Antibody variants against a PTS system IIB component

The starting design is an antibody Fv directed at a PTS system IIB component from the Terrabacteria group. All structures and outcomes here come from structure prediction, not measurement, and real binding may differ.

Target: MNILLICNAGMSTGIMRLRLEDELKRRGIEGSVNAVPLVELDDYIESAEVFLLGPQIRFAKDDVAAKAGNKLTMVIAPQDFGAMNAKKVMDDIIGNGVNV

Starting design: VH: QVQLVQSGAEVKKPGSSVKVSCKASGGTSKQFEISWVRQAPGQGLEYLGYIDFDNLDARYNQKFKGRVTITADKSTSTAYMELSSLRSEDTAVYYCARMGGVLLGGFGLGYWGQGTMVTVSS VL: DVVMTQSPLSLPVTLGQPASISCRSSQSVVEIEGIILLYWFQQRPGQSPRRLIYKASSRASGVPDRFSGSGSGTDFTLKISRVEAEDVGVYYCMQETVDQETFGQGTKLEIK

Here is the predicted structure of the unmutated complex.
Amino acid sequence: MNILLICNAGMSTGIMRLRLEDELKRRGIEGSVNAVPLVELDDYIESAEVFLLGPQIRFAKDDVAAKAGNKLTMVIAPQDFGAMNAKKVMDDIIGNGVNV
Amino acid sequence: QVQLVQSGAEVKKPGSSVKVSCKASGGTSKQFEISWVRQAPGQGLEYLGYIDFDNLDARYNQKFKGRVTITADKSTSTAYMELSSLRSEDTAVYYCARMGGVLLGGFGLGYWGQGTMVTVSS
Amino acid sequence: DVVMTQSPLSLPVTLGQPASISCRSSQSVVEIEGIILLYWFQQRPGQSPRRLIYKASSRASGVPDRFSGSGSGTDFTLKISRVEAEDVGVYYCMQETVDQETFGQGTKLEIK
């Protein structure tokens, strides 16, 4: 599972990326997590399988989904992002039908 | 052809609750948000909150904390807004509005329901 | 909390003349990677609101080109180049953050 985390710049993005990678490892799911600002999205579209938007850029959801095609695009809830709750985020990804 | 169809007008007594529904149809996916906005007679627009259909997370305007509950049923693409402990000043038209689930038509409050009149009177 | 202040609150305009509505924010409106989260809505009498402008200056689908938005930071403007009878209604600006959407108080446009 290759996850693309799309956020405006900040240290919280880096921490969330690492926690999502740890959660993939804890669940035995192969893959990686990359974190990029919205302006760099085009460079990662083809390699990514799941597109996660930080809460501050939820307005871009449709634009990202149009580029992502049939791949899952979802917004991280503000409380989950603030708490760095990667477990909850991974539960939501799986709950939306992404293969594990 | 995004459409938002809301439930019918309601007359309520003070202290009761109302639950308004908003059924979404059309667009390119079910990955959208439904916001709720109200308008008292002769007044401006007031934001209540939203729900994200991907994670069922609801966020609320702090002014309404504890009185408003926003929920959704993903299988029917229907959002619900429940306002409790109704007062006469809650008399308003309640609108739902949609973000997302369309090709290249994103950004906030792009599609609006027809509105639901809720009248609170003794 | 962000407060959006519109002026004027009442705007009588002669048919065919331009109209201009100001919206001022108490805090700089969110701008992420050049995208300004500022919106304009039109509400005709007896109808639901309709999005006119998003990203401060982008017209929504089906909005005539006589409508234009501009501004950044705290000062924003909606312009109608030539007012038509169908433009009667109330106009609202709105700013968006992660968990706060705030409307201006509205500007009532009337033909006179």
């Amino acid at each position: 599972m290759n996850i693309l985390l799309i956020c405006n710049a900040g240290m919280s993005t880096g921490i969330m990326r690492l926690r999502l990678e740890d959660e993939l490892k804890r669940r035995g799911i192969e893959g990686s997590v990359n974190a990029v600002p919205l302006v760099e999205l085009d460079d990662y579209i083809e390699s990514a399988e799941v597109f996660l938007l930080g809460p501050q850029i939820r307005f871009a959801k449709d634009d990202v989904a149009a580029k992502a095609g049939n791949k899952l695009t979802m917004v991280i809830a503000p409380q989950d992002f603030g708490a760095m709750n990667a477990k909850k985020v991974m539960d939501d990804i799986i709950g939306n039908g992404v293969n594990v | 052809q995004v459409q938002l169809v809301q439930s019918g007008a309601e007359v309520k007594k003070p202290g009761s609750s109302v639950k308004v529904s908003c059924k979404a149809s059309g667009g390119t996916s079910k990955q959208f948000e439904i916001s709720w906005v109200r308008q008292a007679p002769g007044q401006g627009l007031e934001y209540l909150g939203y729900i994200d259909f991907d994670n069922l997370d609801a966020r609320y305007n702090q002014k309404f904390k504890g009185r408003v509950t926003i929920t959704a049923d993903k299988s029917t693409s229907t959002a619900y807004m429940e306002l409790s402990s109704l007062r006469s000043e809650d008399t308003a038209v309640y609108y739902c509005a949609r973000m997302g689930g369309v090709l290249l038509g994103g950004f906030g409050l792009g599609y609006w329901g027809q509105g639901t009149m809720v009248t609170v009177s003794s | 909390d962000v407060v959006m202040t519109q002026s004027p609150l009442s705007l009588p305009v002669t048919l065919g003349q331009p109209a201009s509505i100001s919206c001022r924010s108490s805090q700089s409106v969110v701008e992420i990677e050049g995208i300004i989260l500022l919106y304009w809505f039109q509400q005709r009498p007896g109808q639901s609101p309709r999005r006119l402008i998003y990203k401060a200056s982008s017209r929504a689908s089906g909005v005539p080109d006589r409508f234009s938005g501009s501004g950044s930071g705290t000062d924003f403007t909606l312009k109608i180049s030539r007012v038509e009878a169908e433009d009667v209604g109330v106009y609202y600006c709105m700013q968006e953050t992660v968990d706060q959407e705030t409307f201006g108080q509205g500007t009532k446009l009337e033909i006179k």

Numbering is sequential along each chain. Binder residues are marked VH or VL, and unmarked residues are the target's. In the starting model, acidic binder side chains pair with Arg58 and Lys61, hydrophobic ones gather around Phe59, and the CDR-H3 backbone hydrogen-bonds to Asp62.

What happens with VH Y50Q, G100E, V102W and F107R? VH Tyr50 lies against Arg58 and VH Phe107 against Phe59, while VH Gly100 grazes Asp62 and the VH Val102 backbone bonds to it.

Result: Predicted binding is reduced, with no reliable pose. Losing two aromatic contacts may contribute.

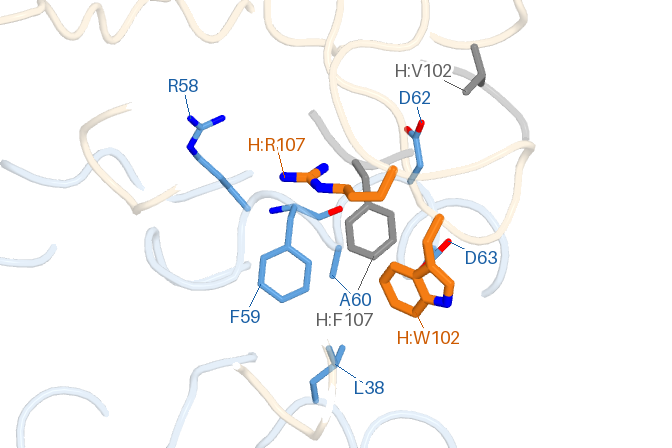
VH V102W and F107R on the earlier pose near Arg58, Phe59 and Asp62, with old side chains gray, new ones orange and target residues blue. Each close-up shows one of several predicted models, with close polar atoms joined by dashes; the text counts only contacts that most of the models share.

What does VH Q31N do in CDR-H1? VH Gln31 hydrogen-bonds to the Thr73 backbone and, through its own backbone, to Lys61.

Result: Predicted binding is greatly improved, and the edit is kept. The shorter amide only brushes Lys61, Leu72 and Thr73, and VH Met99 leaves Arg58, so the contacts do not explain the gain.

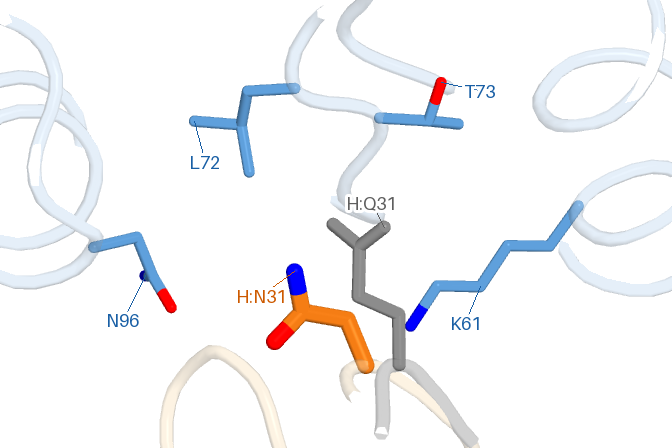
VH Q31N near Lys61, Leu72 and Thr73.

How do VL E33Y and E96F fare? VL Glu33 rests on Pro37, Leu38 and Val39, bonding to the backbone of the last two, and VL Glu96 pairs with Arg58.

Result: The pair is computed to be strongly unfavorable, leaving the pose uncertain. Aromatic rings probably cannot replace the carboxylates' polar bonds.

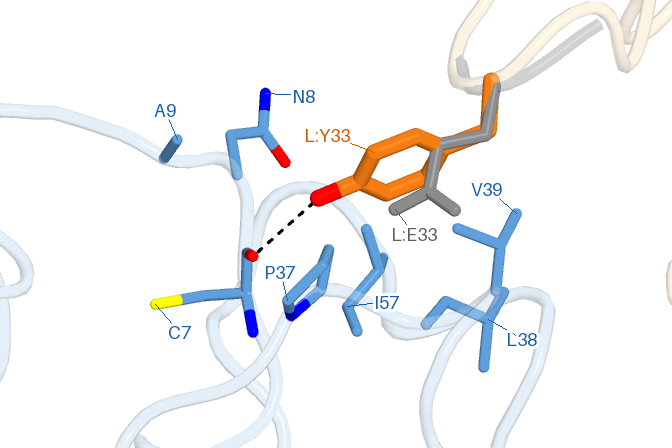
VL E33Y near Pro37, Leu38 and Val39.

What about VH G108R alone? This CDR-H3 glycine has no lasting target contact.

Result: Predicted binding is sharply reduced, and no dependable pose emerges. Contacts offer no explanation, though arginine may crowd the loop as it currently stands.

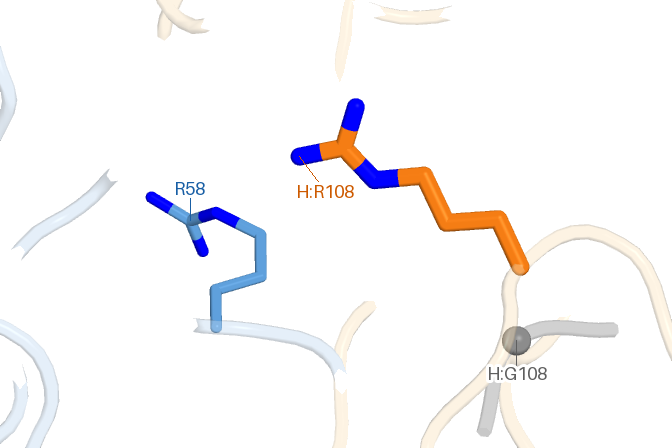
VH G108R with Arg58.

What follows from VH F32Y, F53M, M99N and F107G? VH Phe32 grazes Lys61, VH Phe53 has no consistent contact, VH Met99 lies against Phe59, Lys61 and Asp62, and VH Phe107 meets Phe59.

Result: The set is computed to be very unfavorable, and the antibody cannot be placed with confidence. No single edit can be blamed.

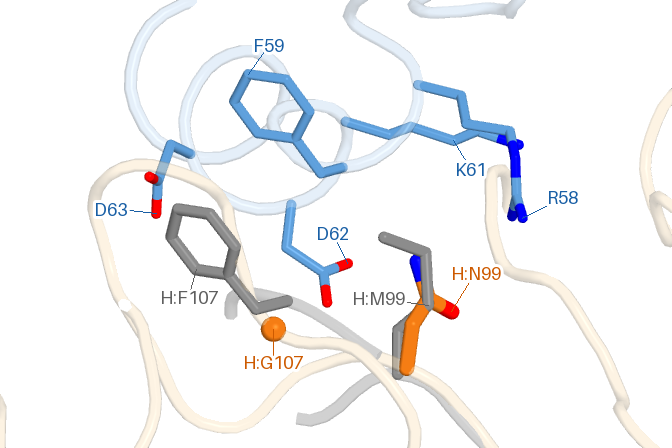
VH M99N and F107G on the earlier pose near Phe59, Lys61 and Asp62.

How about VH N31E, M99R and G106R with VL I35F? VH Asn31 skims Lys61, Leu72 and Thr73, VH Met99 meets Phe59, Lys61 and Asp62, VH Gly106 grazes Asp62 and Asp63, and VL Ile35 leans on Phe59.

Result: Predicted binding is greatly reduced, without a trustworthy pose. Larger side chains may overfill the space around Phe59.

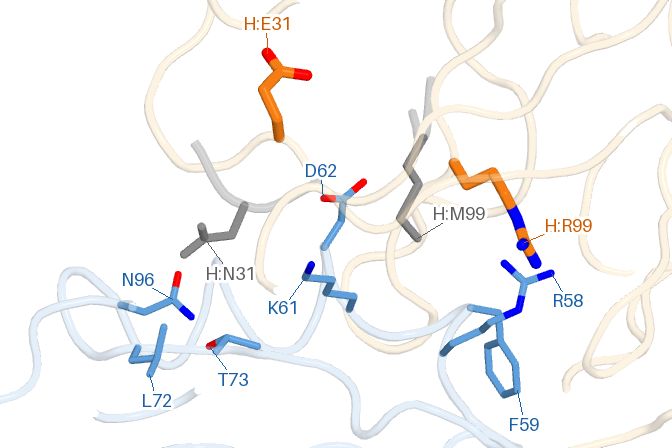
VH M99R and N31E on the earlier pose near Phe59, Lys61 and Thr73.

What do VH N31Y and VL T97W bring? VH Asn31 lightly touches Lys61, Leu72 and Thr73, as VL Thr97 does Arg58.

Result: Predicted binding is reduced. The tyrosine finds no steady partner and the tryptophan only grazes Gln56. VH Arg98 gains a salt bridge to Asp62, but VL Val98 loses Pro55. The rings seem to add bulk without useful packing.

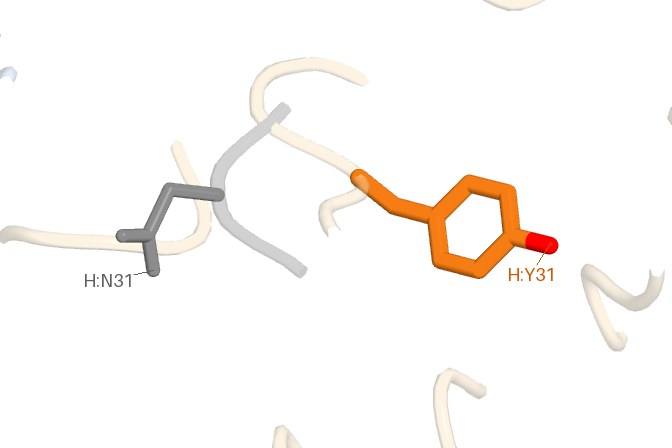
VH N31Y, with the previous binder laid onto the new pose.

What comes of VH N31L and F32E? Both original residues brush Lys61, and VH Asn31 also skims Leu72 and Thr73.

Result: Predicted binding is improved, making this the best design so far. VH Leu31 has no steady contact, but VH Glu32 packs against Lys61 and Asp62, forming a salt bridge and a backbone hydrogen bond with the lysine. That pairing may outweigh repulsion from Asp62, although neither edit is tested alone.

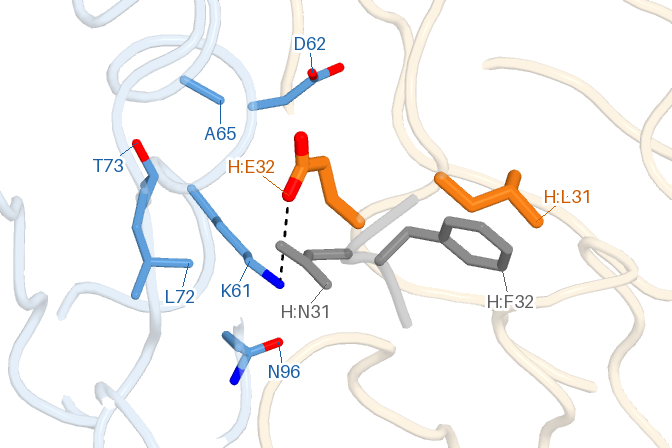
VH F32E and N31L near Lys61, Asp62 and Thr73.

Where do VH M99G and VL I32Y, E33D and L37G lead? VH Met99, VL Ile32 and VL Leu37 all contact Phe59, and VL Glu33 bonds to the Leu38 and Val39 backbone.

Result: The combination is computed to be highly unfavorable, with the pose unresolved. Glycines may uncover Phe59, and aspartate may be too short for the backbone bonds.

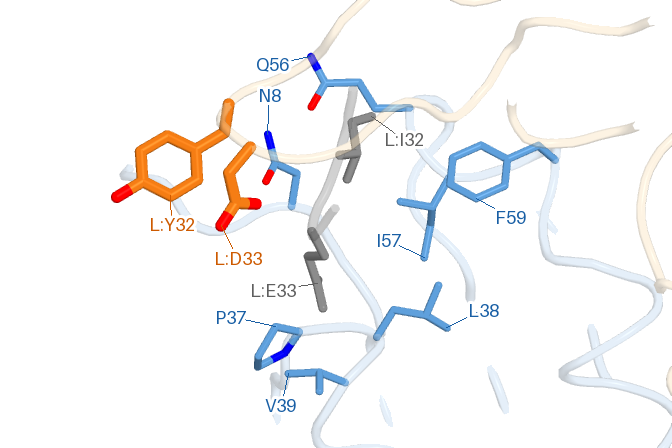
VL I32Y and E33D on the earlier pose near Leu38, Val39 and Phe59.

What if VH E32Q, D52S and G101A accompany VL E96D? VH Glu32 and VH Asp52 pair with Lys61, the VH Gly101 backbone bonds to Asp62, and VL Glu96 pairs with Arg58.

Result: Predicted binding is much reduced. VL Asp96 keeps its salt bridge, but VH Gln32 and VH Ser52 hardly reach Lys61, and VH Ala101 touches Asp62 and Asp63 without the hydrogen bond. Neutralizing two partners of Lys61 is a plausible cause.

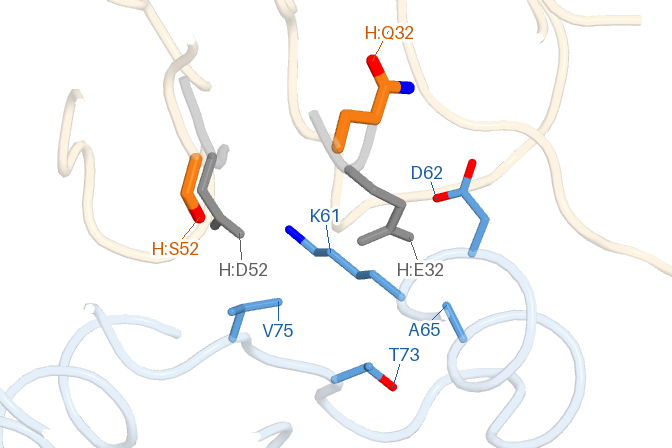
VH E32Q and D52S near Lys61 and Asp62.

How do VH L31N, M99N, F107G and G108R act together? VH Leu31 and VH Gly108 lack steady contacts, VH Met99 meets Phe59, Lys61 and Asp62, and VH Phe107 meets Phe59 and Asp63.

Result: The set is computed to be favorable, and all four edits carry forward. VH Asn31 hydrogen-bonds to the Thr73 backbone and VH Asn99 to Asp62. VH Gly107 grazes Phe59 and Asp62, while VH Arg108 has no regular target partner. VH Asp52 gains a salt bridge to Arg58 and VH Asp57 one to Lys88, as VH Glu32 loses its own to Lys61. Three of these edits appeared in unfavorable designs, so context seems to matter. Perhaps smaller neighbors make room for the arginine.

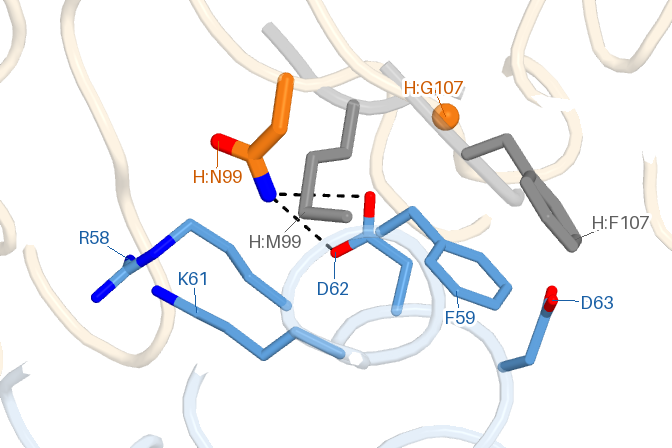
VH M99N and F107G near Phe59, Asp62 and Asp63.

What is the effect of VH G101E and G106R? The VH Gly101 backbone bonds to Asp62, which VH Gly106 just reaches.

Result: Predicted binding is strongly reduced, with no convincing pose. Glutamate may repel Asp62, or the loop may need these glycines' flexibility.

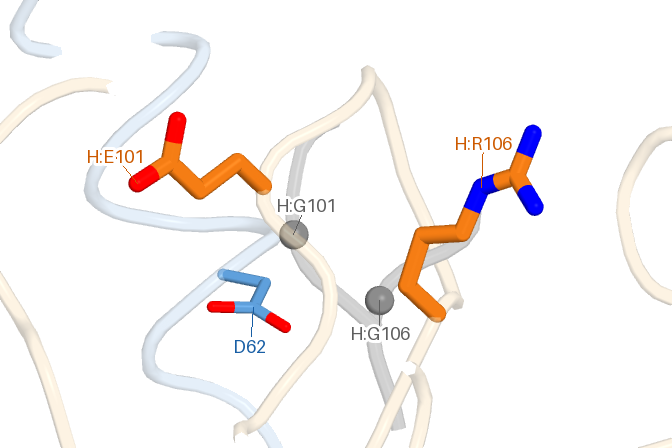
VH G106R and G101E near Asp62.

And VH D52W on its own? This CDR-H2 aspartate forms salt bridges with both Arg58 and Lys61.

Result: The edit is computed to be very unfavorable, and the placement becomes uncertain. A bulky neutral ring cannot pair with either charge, which probably explains the loss.

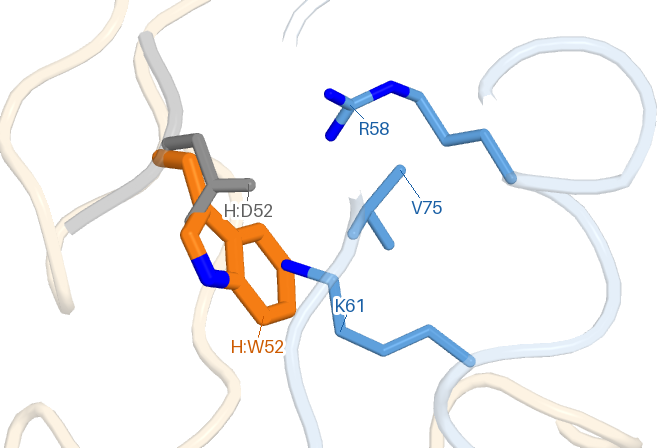
VH D52W on the earlier pose near Arg58, Lys61 and Val75.

What happens when VH D52G and A58R join VL I32G and L37F? VH Asp52 bridges Arg58 and Lys61, VH Ala58 grazes Gln79, VL Ile32 covers Gln56, Ile57 and Phe59, and VL Leu37 meets Phe59.

Result: Predicted binding is greatly reduced, and the antibody sits differently. Neither glycine holds a contact, VH Arg58 skims Pro78 and Gln79, and VL Phe37 lies against Asn8, Gln56 and Phe59. Removing two anchors may permit the shift.

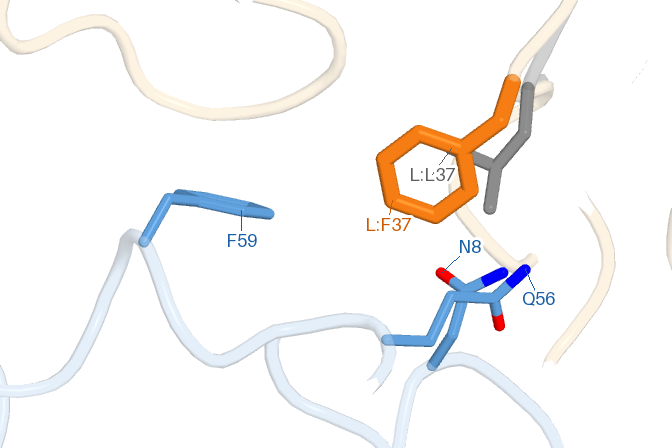
VL L37F near Asn8, Gln56 and Phe59, with the previous binder laid onto the new pose.

What do two lysines, VH G107K and VL E96K, do? Both existing residues now only brush Phe59, and VH Gly107 also grazes Asp62.

Result: They are computed to be strongly unfavorable, yielding no reliable pose. Added positive charge near Arg58 may be responsible.

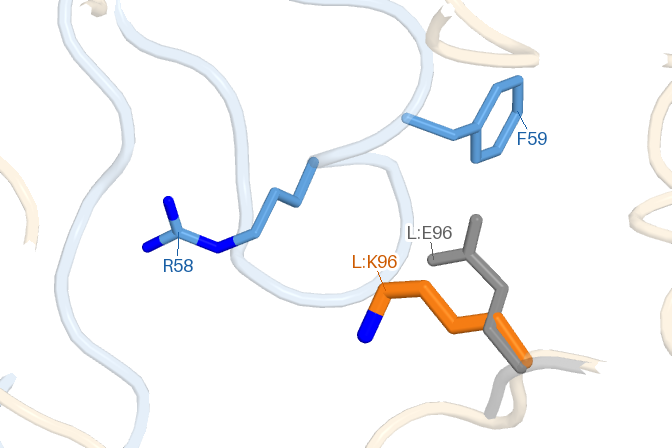
VL E96K on the earlier pose near Arg58 and Phe59.

How do VH Y50Q and D57F fare with VL E33L and V98F? VH Tyr50 packs and hydrogen-bonds with Arg58, VH Asp57 meets Ala77 and pairs with Lys88, VL Glu33 bonds to the Leu38 and Val39 backbone, and VL Val98 rests on Pro55 and Gln56.

Result: Predicted binding is sharply reduced, and the pose is in doubt. Leucine and phenylalanine cannot make the acids' polar bonds, a likely contributor.

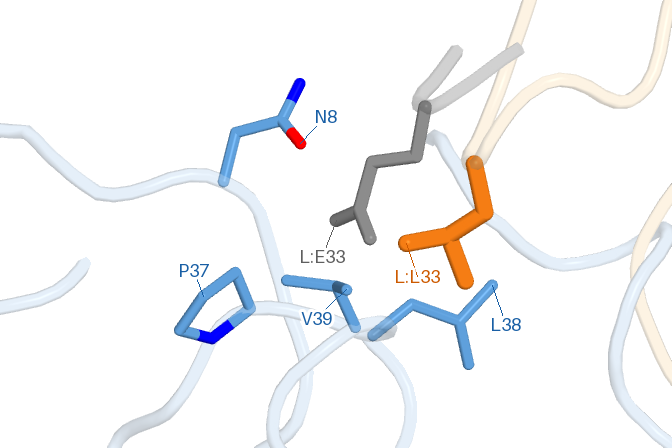
VL E33L on the earlier pose near Pro37, Leu38 and Val39.

What about VH D57S, A58P and G101D with VL T97N? VH Asp57 pairs with Lys88 near the like-charged Asp80 and Asp92, VH Ala58 grazes Gln79, VH Gly101 bonds to Asp62, and VL Thr97 has no stable contact.

Result: Predicted binding is much reduced. VH Ser57 loses the salt bridge and VH Asp101 the hydrogen bond, while VH Pro58 only brushes Gln79 and VL Asn97 only brushes Arg58. VH Asp52 also loses its bridge to Arg58. These polar losses probably add up.

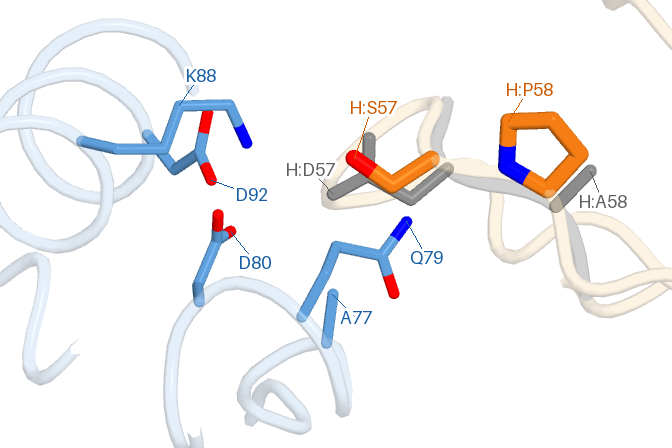
VH D57S and A58P near Gln79, Asp80 and Lys88.

The best design overall carries VH Q31N, F32E, M99N, F107G and G108R. Its interface is confidently modelled, and its predicted binding is greatly improved over the start.

Final design: VH: QVQLVQSGAEVKKPGSSVKVSCKASGGTSKNEEISWVRQAPGQGLEYLGYIDFDNLDARYNQKFKGRVTITADKSTSTAYMELSSLRSEDTAVYYCARNGGVLLGGGRLGYWGQGTMVTVSS VL: DVVMTQSPLSLPVTLGQPASISCRSSQSVVEIEGIILLYWFQQRPGQSPRRLIYKASSRASGVPDRFSGSGSGTDFTLKISRVEAEDVGVYYCMQETVDQETFGQGTKLEIK

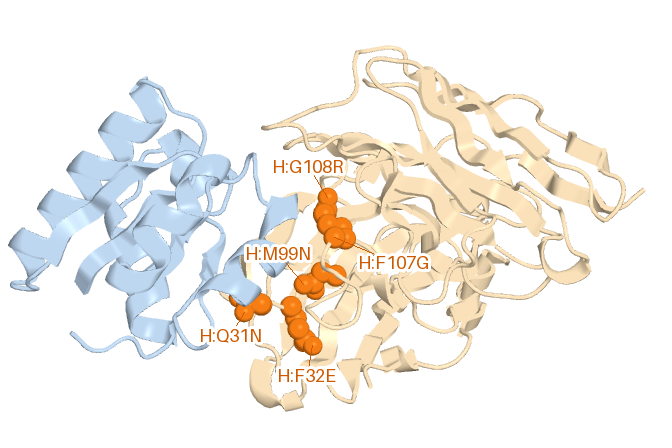
The final complex, target pale blue and binder pale orange, with side chains that differ from the start as orange spheres.

What, then, does this target want? The predictions favor acids at VH 33 and VH 52 facing the basic Arg58 and Lys61 patch, with VH Tyr50 alongside. They favor aliphatic side chains at VL 32, 35 and 37 around Phe59, VL Glu33 against the Leu38 and Val39 backbone, and VH Asp57 opposite Lys88. Small residues supply hydrogen bonds: VH Asn31 to Thr73, and VH Asn99 and the VH Gly101 backbone to Asp62. Of these positions, only VH 31 and VH 52 are tested singly.

The predictions disfavor designs that strip those acids, put an acid at VH 101, or cut the VL side chains around Phe59 to glycine. VH Arg108 is favored only alongside other edits, so CDR-H3 changes are best judged together.